# Shaping an antibody Fv against an AMP-binding protein

How does an antibody grip a mostly helical surface where small side chains and backbone carbonyls lie among polar groups? Covering those groups displaces water, so the binder must supply both a close fit and replacement hydrogen bonds. The target here is an AMP-binding protein from Enterobacteriaceae, possibly just one domain of it. Nothing was measured: all structures and outcomes are computed predictions.

Target: DAVERVARYLRQQGIGRGQVVGIIAEHSAQTVMVIYGILRCGAAFLPLNPALPTTRLYAMCRKAQVAHILYDPAMHELTQALALPASSLLQALATSALARE

Starting Fv: VH: QVQLVQSGAEVKKPGASVKVSCRASGYSITDYRISWVRQAPGQGLEWMGWISALFGVSDYSQKLQGRVTMTTDTSTNTVYMELRTLQSDDTAVYYCARGFPVLRSGSSPDGIKVWGQGTTVTVSS VL: DVVMTQSPLSLPVTLGQPASISCRSSQSLSVDEVNSYLNWFQQGPGQSPRRLIYKASNRDSGVPDRFSGSGSGTDFTLKISRVEAEDVGVYYCMQSLNTSLTFGGGTKVEIK

The two are predicted to dock like this:
Amino acid sequence: DAVERVARYLRQQGIGRGQVVGIIAEHSAQTVMVIYGILRCGAAFLPLNPALPTTRLYAMCRKAQVAHILYDPAMHELTQALALPASSLLQALATSALARE
Amino acid sequence: QVQLVQSGAEVKKPGASVKVSCRASGYSITDYRISWVRQAPGQGLEWMGWISALFGVSDYSQKLQGRVTMTTDTSTNTVYMELRTLQSDDTAVYYCARGFPVLRSGSSPDGIKVWGQGTTVTVSS
Amino acid sequence: DVVMTQSPLSLPVTLGQPASISCRSSQSLSVDEVNSYLNWFQQGPGQSPRRLIYKASNRDSGVPDRFSGSGSGTDFTLKISRVEAEDVGVYYCMQSLNTSLTFGGGTKVEIK
């Protein structure tokens, strides 16, 4: 289950209640599952529009105290420019559903 | 055209500090991170950290945390690396290198390509 | 942190013959099925490092086509199809998946 995989992945990263996860992804069913995974681990999400200037995206992340970014692989370069902890959506979805945290 | 020119060689005693400069031309230092990499005689390359002039943030290797400080001067398009409490095993060539882009997708998404010429720092008693 | 392991550490080569250098990372260097964030550098005596390959297999401009990179995930190879005298030096792999860059230990290539 994609939602549980994402939630488990984020808990392994130390992410949970009281923290914010940024998401840089196109609108898709996969992205919806990722958002639910963020919520399942107790965190809030912050959608980040890749069309915005990088300076603005950084400011948004700092104001919201974003702890981690999940991104579409196509956005790797943009995400690295933000200098925050980050993982691709594929890494989060690859987490074993059977593994204990 | 893009070039990084570093300050000259330094000889230091143990316990002293050294500050190496890296002046960029052909681009603004606010557009890319600058990484510092050192190489002890006969040894490999060791990443020290990076600094972003635009955001005023740095990240240092765990090994050097607490001893290294990187700063910038955008008016002279220059980055500085200061290493404190020098010991003999800090003897090395210190390089600056242009890292990941800031604010925009670059044509070179792969860490570093453009290097300074290196600055030899010798620490001897 | 991502640990990069190179082999061999020393590689004596004969002019005109092929050479091969291996690099292994402690973590996958991929964010997708296509791109691996692995770079290869060459450093001649007394010189700054020079990038040869980026994203595992892409040759930088000005790099001779006798150099090629391959591999994905955690295992990568740099090949020189026909070694020339100017190819002597130390070769380093480097991961650029993270902005906290790490290098392999280097492979010294010398003419025997």
């Amino acid at each position: 289950d994609a939602v549980e995989r994402v939630a488990r992945y984020l808990r392994q990263q130390g992410i949970g209640r009281g923290q914010v996860v940024g998401i840089i992804a196109e609108h898709s069913a996969q992205t919806v599952m990722v958002i639910y995974g963020i919520l399942r681990c107790g965190a809030a999400f912050l959608p980040l529009n890749p069309a915005l200037p990088t300076t603005r995206l950084y400011a948004m992340c700092r104001k919201a105290q974003v702890a981690h970014i999940l991104y579409d692989p196509a956005m790797h370069e943009l995400t690295q420019a933000l200098a925050l902890p980050a993982s691709s959506l594929l890494q989060a979805l690859a987490t074993s559903a059977l593994a204990r945290e | 055209q893009v070039q990084l020119v570093q300050s000259g060689a330094e000889v230091k005693k143990p316990g002293a500090s050294v500050k190496v400069s890296c002046r960029a031309s052909g681009y603004s230092i606010t557009d890319y991170r600058i990484s510092w990499v050192r190489q002890a005689p006969g040894q490999g390359l060791e990443w020290m950290g990076w600094i972003s002039a635009l955001f005023g943030v740095s990240d240092y290797s765990q090994k050097l945390q607490g001893r290294v400080t990187m700063t910038t001067d955008t008016s002279t398009n220059t980055v500085y690396m200061e290493l404190r409490t020098l010991q003999s095993d800090d003897t090395a060539v210190y390089y600056c290198a242009r890292g990941f882009p800031v604010l925009r997708s670059g044509s070179s998404p792969d860490g570093i390509k453009v290097w300074g010429q290196g600055t030899t720092v010798t620490v001897s008693s | 942190d991502v640990v990069m392991t190179q082999s061999p550490l020393s590689l004596p080569v004969t002019l005109g013959q092929p050479a091969s250098i291996s690099c292994r990372s402690s973590q996958s260097l991929s964010v997708d099925e296509v791109n691996s964030y692995l770079n290869w550098f060459q450093q001649g005596p007394g010189q700054s490092p020079r990038r040869l390959i980026y994203k595992a297999s892409n040759r930088d401009s000005g790099v001779p086509d006798r150099f090629s990179g391959s591999g994905s995930g955690t295992d990568f190879t740099l090949k020189i199809s026909r070694v020339e005298a100017e190819d002597v030096g130390v070769y380093y792999c480097m991961q650029s998946l993270n902005t906290s860059l790490t290098f392999g230990g280097g492979t010294k290539v010398e003419i025997k």

H: and L: mark the binder's heavy and light chains, each numbered sequentially, and unprefixed residues belong to the target. Each candidate is built on, and compared with, the best design so far.

The site spans two helical stretches, T54 to Y58 and H76 to L82, with P73 and A83 in nearby loops. Initially, the heavy chain covers T54, T55, Y58 and A83, the light chain meets P73, H76 and E77, and both touch Q80.

## Around H76 and Q80

The first candidate, L:Y37→R/L:L97→K, has far lower predicted affinity. Originally, L:Y37 in CDR-L1 rests against H76, and the backbone of L:L97 in CDR-L3 hydrogen-bonds to Q80. The candidate has no reliable docked structure, though two new positive charges may be hard to accommodate here.

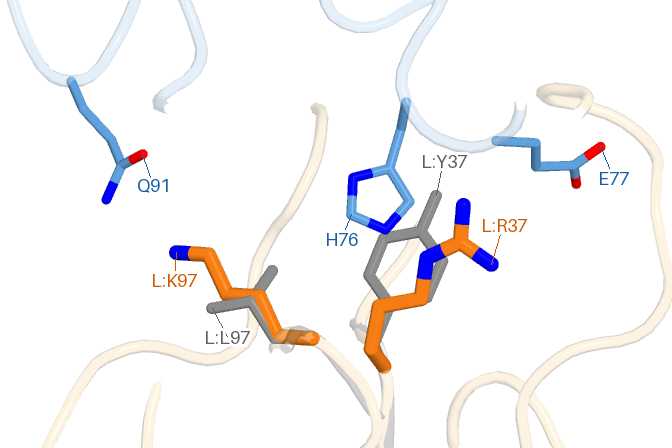
L:Y37→R/L:L97→K overlaid on the earlier pose near H76, E77 and Q91, with old side chains gray, new ones orange and target residues blue. These views use one predicted model apiece and draw its polar contacts as dashes; the description keeps to bonds found in a majority of the models.

Predicted affinity is lower with H:R33→S/L:L97→R. H:R33 in CDR-H1 normally bonds to the Q80 backbone and leans on A83, a reach serine lacks. The pose is again uncertain, and the two swaps' effects cannot be separated.

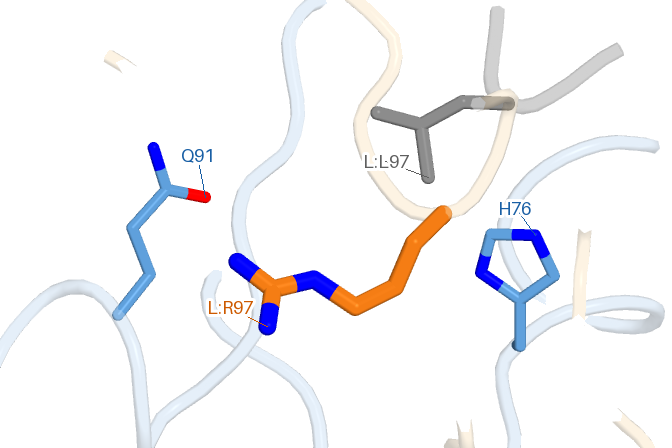
L:L97→R beside H76 and Q91.

H:F100→L/H:R104→E, both in CDR-H3, leaves predicted affinity about unchanged. Leucine takes over phenylalanine's contact with Q80, while glutamate gives up arginine's glancing touch on T54, and L:V31 leaves S88. At this stage, neither original side chain appears essential.

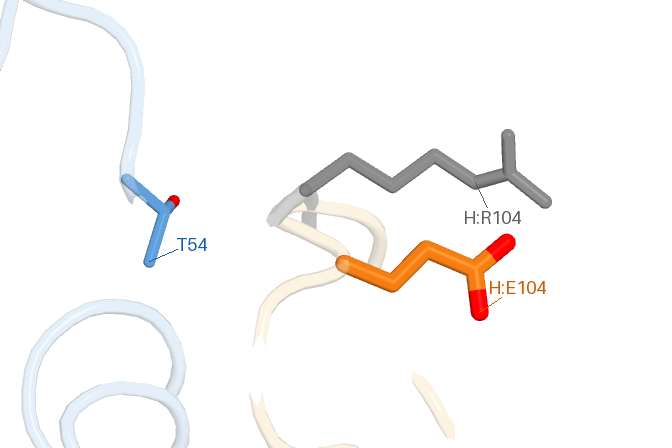
H:R104→E near T54.

## The flanks at T54 and P73

With H:L103→R/L:D32→E, predicted affinity falls steeply. H:L103 in CDR-H3 had rested on T54, and L:D32 in CDR-L1 on P73. Both replacements are longer and could crowd those contacts, but the model finds no convincing pose to examine.

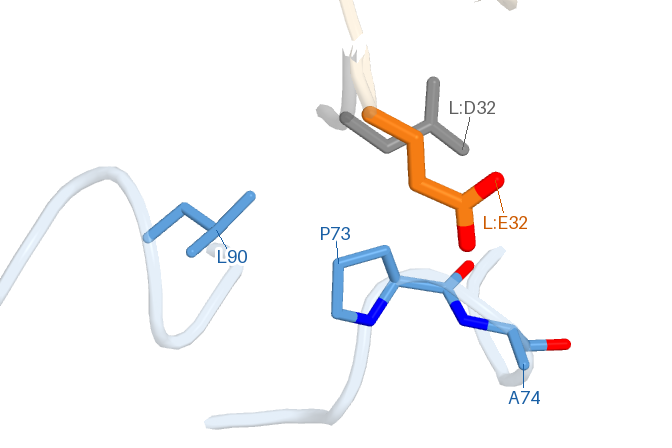
L:D32→E overlaid on the earlier pose near P73, A74 and L90.

H:L103→W/L:S96→K also gives much lower predicted affinity. A bulky indole replaces the leucine at T54, and a long cation replaces a CDR-L3 serine that only grazes H76. Crowding is plausible, although the placement is too uncertain to confirm it.

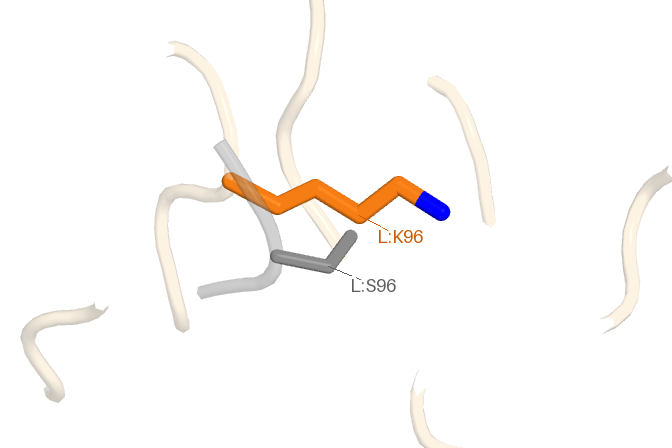
L:S96→K, with no target residue close enough to draw.

## The heavy chain along E77 to A83

For H:V57→R/H:P109→Y, predicted affinity is higher. In CDR-H2, valine hardly reached Y58, whereas arginine lies against it and hydrogen-bonds to the A83 backbone, despite the like charge of nearby R62. In CDR-H3, tyrosine meets E77, where proline had no lasting contact. Either gain could matter, and both swaps are carried forward.

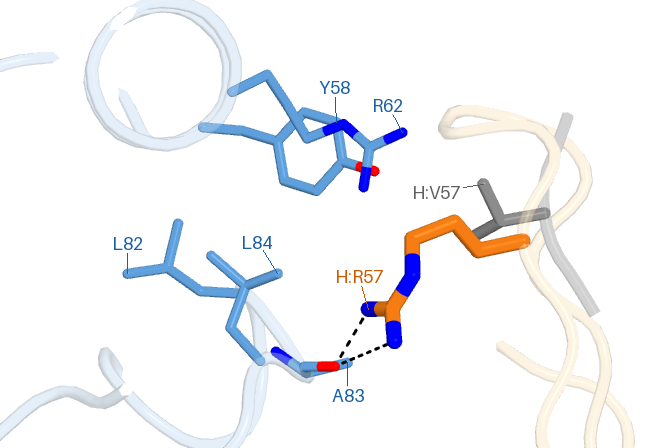
H:V57→R among Y58, R62, L82, A83 and L84.

H:R33→S on its own lowers predicted affinity. Serine loses the bond to the Q80 backbone and the pose shifts: H:F55 trades T55 for A83, and H:R104 loses its contacts with P50 and L78. The long arginine probably helps position the whole Fv by donating a hydrogen bond to a carbonyl.

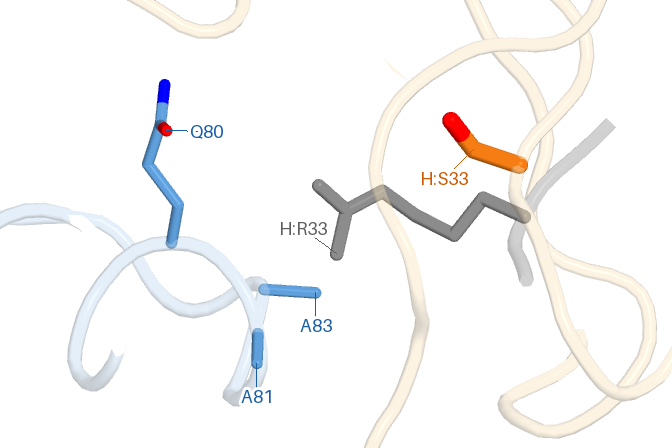
H:R33→S near Q80, A81 and A83.

Predicted affinity is far higher after H:G111→H. Neither residue at this CDR-H3 position has a steady target contact, so direct interactions do not explain the gain. Elsewhere, H:F100 adds E77 and A81 and H:F55 adds T54, while H:Y109 leaves E77 and L:D32 leaves P73. Replacing flexible glycine may favor a better-fitting loop shape. This becomes the best design so far.

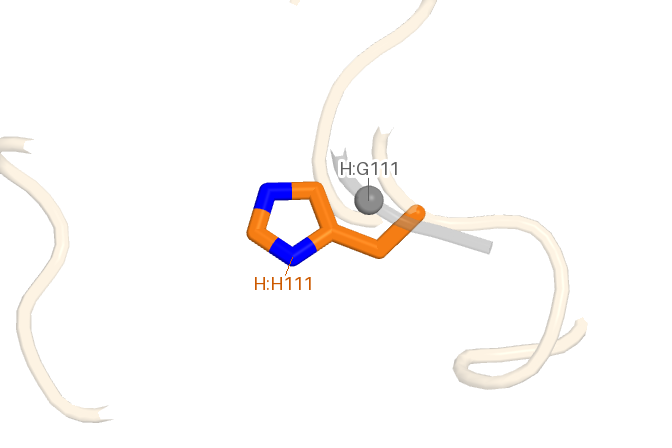
H:G111→H, with no target residue within drawing range.

H:R33→Y/H:F100→P sends predicted affinity sharply lower. Tyrosine bonds to the backbone of A81 rather than Q80 and touches A81 and A83. Proline keeps only Q80 of phenylalanine's three partners, and E77 loses hydrogen bonds from H:S108 and L:Y37. The new contacts apparently cannot offset these losses.

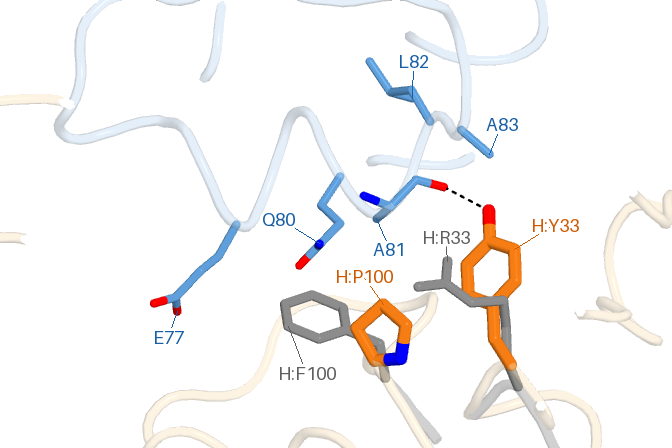
H:R33→Y/H:F100→P beside E77, Q80, A81, L82 and A83.

## Where CDR-H3 and the light chain meet the helices

The candidate H:R104→K/L:Y37→F has much lower predicted affinity. Lysine keeps the bond to the P50 backbone and adds one to L52, but loses arginine's contact with L78. Phenylalanine still covers H76, yet has no hydroxyl to bond with E77. H:R57 also loses a bond to the L82 backbone. Either swap could be responsible, however conservative each looks.

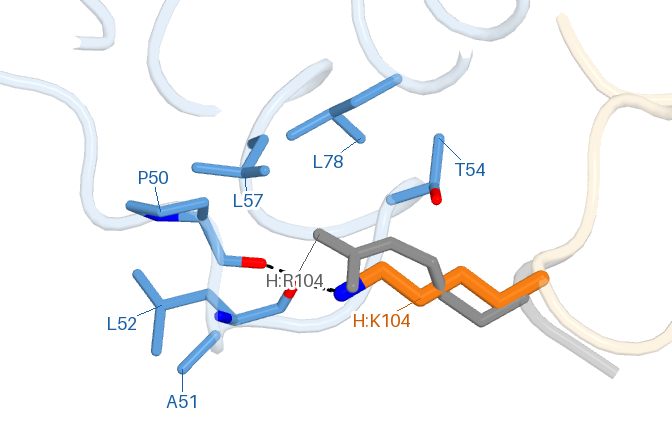
H:R104→K amid P50, A51, L52, T54, L57 and L78.

H:S105→P/L:L97→F raises predicted affinity. The CDR-H3 serine had no stable partner, while proline nestles against T54, L78 and A81, plausibly supplying nonpolar surface and stiffening the loop. L:F97 keeps leucine's packing and backbone bond with H76 and adds a backbone bond to Q80. H:R33 gains the A81 backbone, though H:R104 releases P50. Both swaps are kept, and they share the credit.

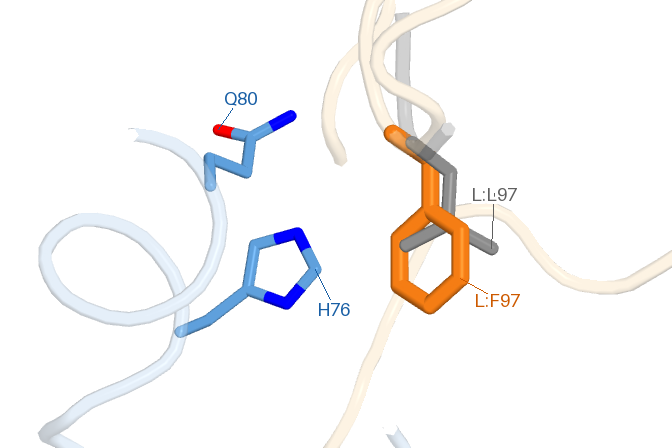
L:L97→F next to H76 and Q80.

Predicted affinity drops a long way with H:V102→M/L:S96→L. In CDR-H3, methionine touches A81, but the backbone bond that valine made to T54 disappears, and H:P105 moves from T54 toward E77. L:L96 retains serine's backbone bond to Q80. The larger side chains may displace CDR-H3 from its seat.

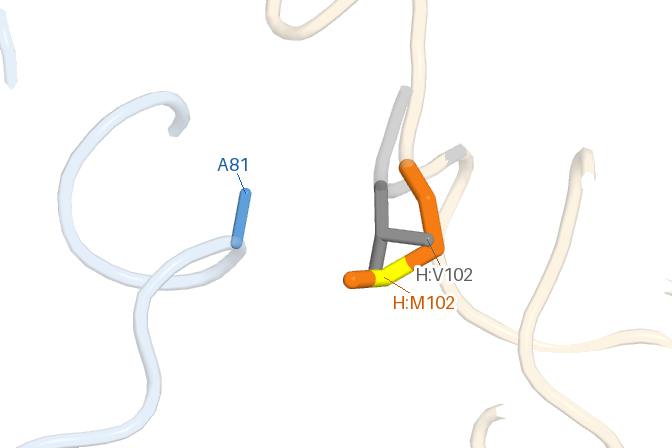
H:V102→M near A81.

## CDR-H2, CDR-H3 and their light-chain partners

H:L54→N/L:S96→D yields far lower predicted affinity. The CDR-H2 leucine sat against T55, which the more polar asparagine scarcely reaches. Aspartate preserves the backbone bond to Q80, but the pose shifts, separating H:F55 from T54, H:P105 from L78 and H:R33 from A81. Lost nonpolar packing or the added charge could be the cause.

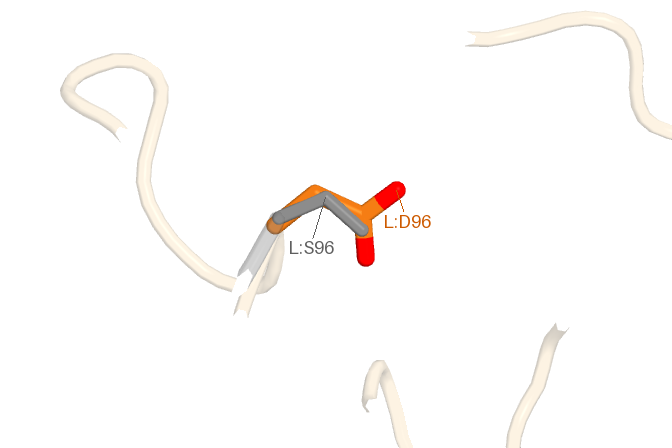
L:S96→D, with no target residue near enough to show.

With H:F100→L/H:L103→F, predicted affinity is much lower. Leucine at H:100 keeps Q80 but loses E77 and A81, while H:F103 only brushes T54 and lacks the earlier backbone bond. H:F100→L was tolerated in an earlier pair, before the ring had gained those extra partners. It may cost more now, or H:F103 may account for the drop.

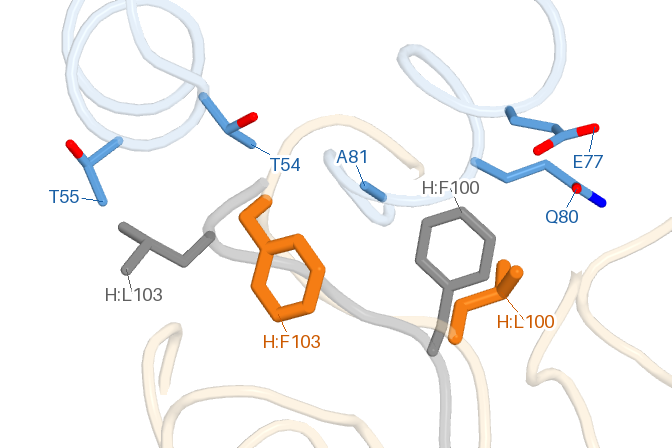
H:F100→L/H:L103→F facing T54, T55, E77, Q80 and A81.

Predicted affinity holds roughly steady for H:R57→K/H:Y109→D. Lysine keeps arginine's packing and hydrogen bond at A83 but gives up Y58 and L82, and aspartate loses tyrosine's contact with E77. This suggests that reaching A83 matters more than the lost contacts. The swaps are not adopted.

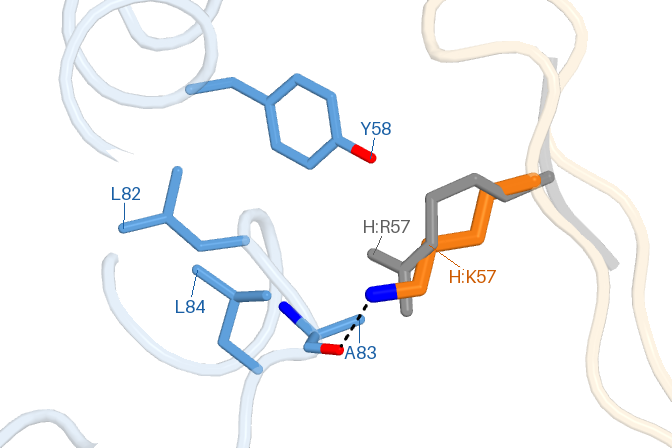
H:R57→K alongside Y58, L82, A83 and L84.

H:F100→R/L:N98→R makes predicted affinity far lower. H:R100 forms a salt bridge with E77 and still touches Q80, but loses A81. Meanwhile, E77 loses its bonds with L:Y37 and with L:K55 of CDR-L2, so the new bridge seems to displace existing partners. In CDR-L3, L:R98 merely skims Q80, as asparagine did.

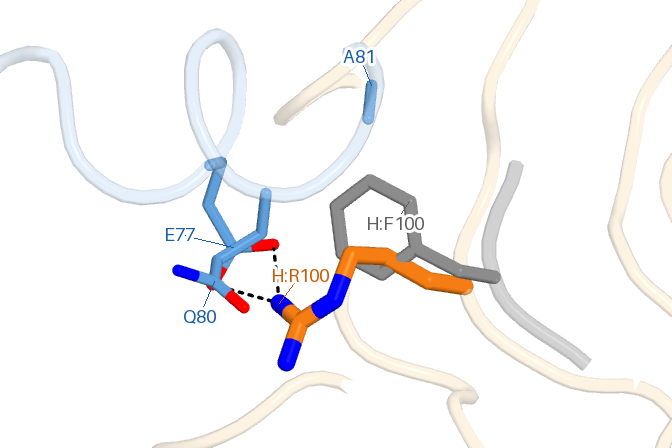
H:F100→R near E77, Q80 and A81.

## The assembled interface

The best design overall carries H:V57→R/H:S105→P/H:P109→Y/H:G111→H/L:L97→F. Its interface is modelled with confidence, and its predicted affinity is far higher than that of the starting Fv.

Final Fv: VH: QVQLVQSGAEVKKPGASVKVSCRASGYSITDYRISWVRQAPGQGLEWMGWISALFGRSDYSQKLQGRVTMTTDTSTNTVYMELRTLQSDDTAVYYCARGFPVLRPGSSYDHIKVWGQGTTVTVSS VL: DVVMTQSPLSLPVTLGQPASISCRSSQSLSVDEVNSYLNWFQQGPGQSPRRLIYKASNRDSGVPDRFSGSGSGTDFTLKISRVEAEDVGVYYCMQSFNTSLTFGGGTKVEIK

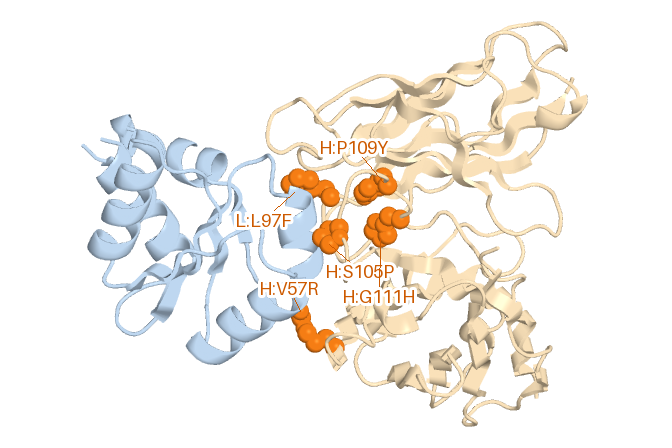
The final complex, with the target pale blue, the binder pale orange and side chains that differ from the start as orange spheres.

## What this target wants

The predictions favor long hydrogen-bond donors for the backbone from Q80 to A83: arginine at H:33, and arginine or perhaps lysine at H:57. They favor nonpolar cover from H:L54 and H:F55 around T54 to Y58, H:W50 on A83, H:F100 across E77, Q80 and A81, and L:F97 on H76. E77 appears well served by the hydroxyl of L:Y37 and the charge of L:K55.

Loop shape seems just as important. The favored CDR-H3 has histidine at H:111, proline at H:105 against T54, L78 and A81, and moderately sized H:V102 and H:L103, whose backbones bond to T54.

The predictions argue against shortening H:R33 to serine. More tentatively, since these swaps came in pairs, they argue against enlarging H:V102 or H:L103, replacing the small L:S96, removing the L:Y37 hydroxyl, or adding positive charge at L:97 or H:100.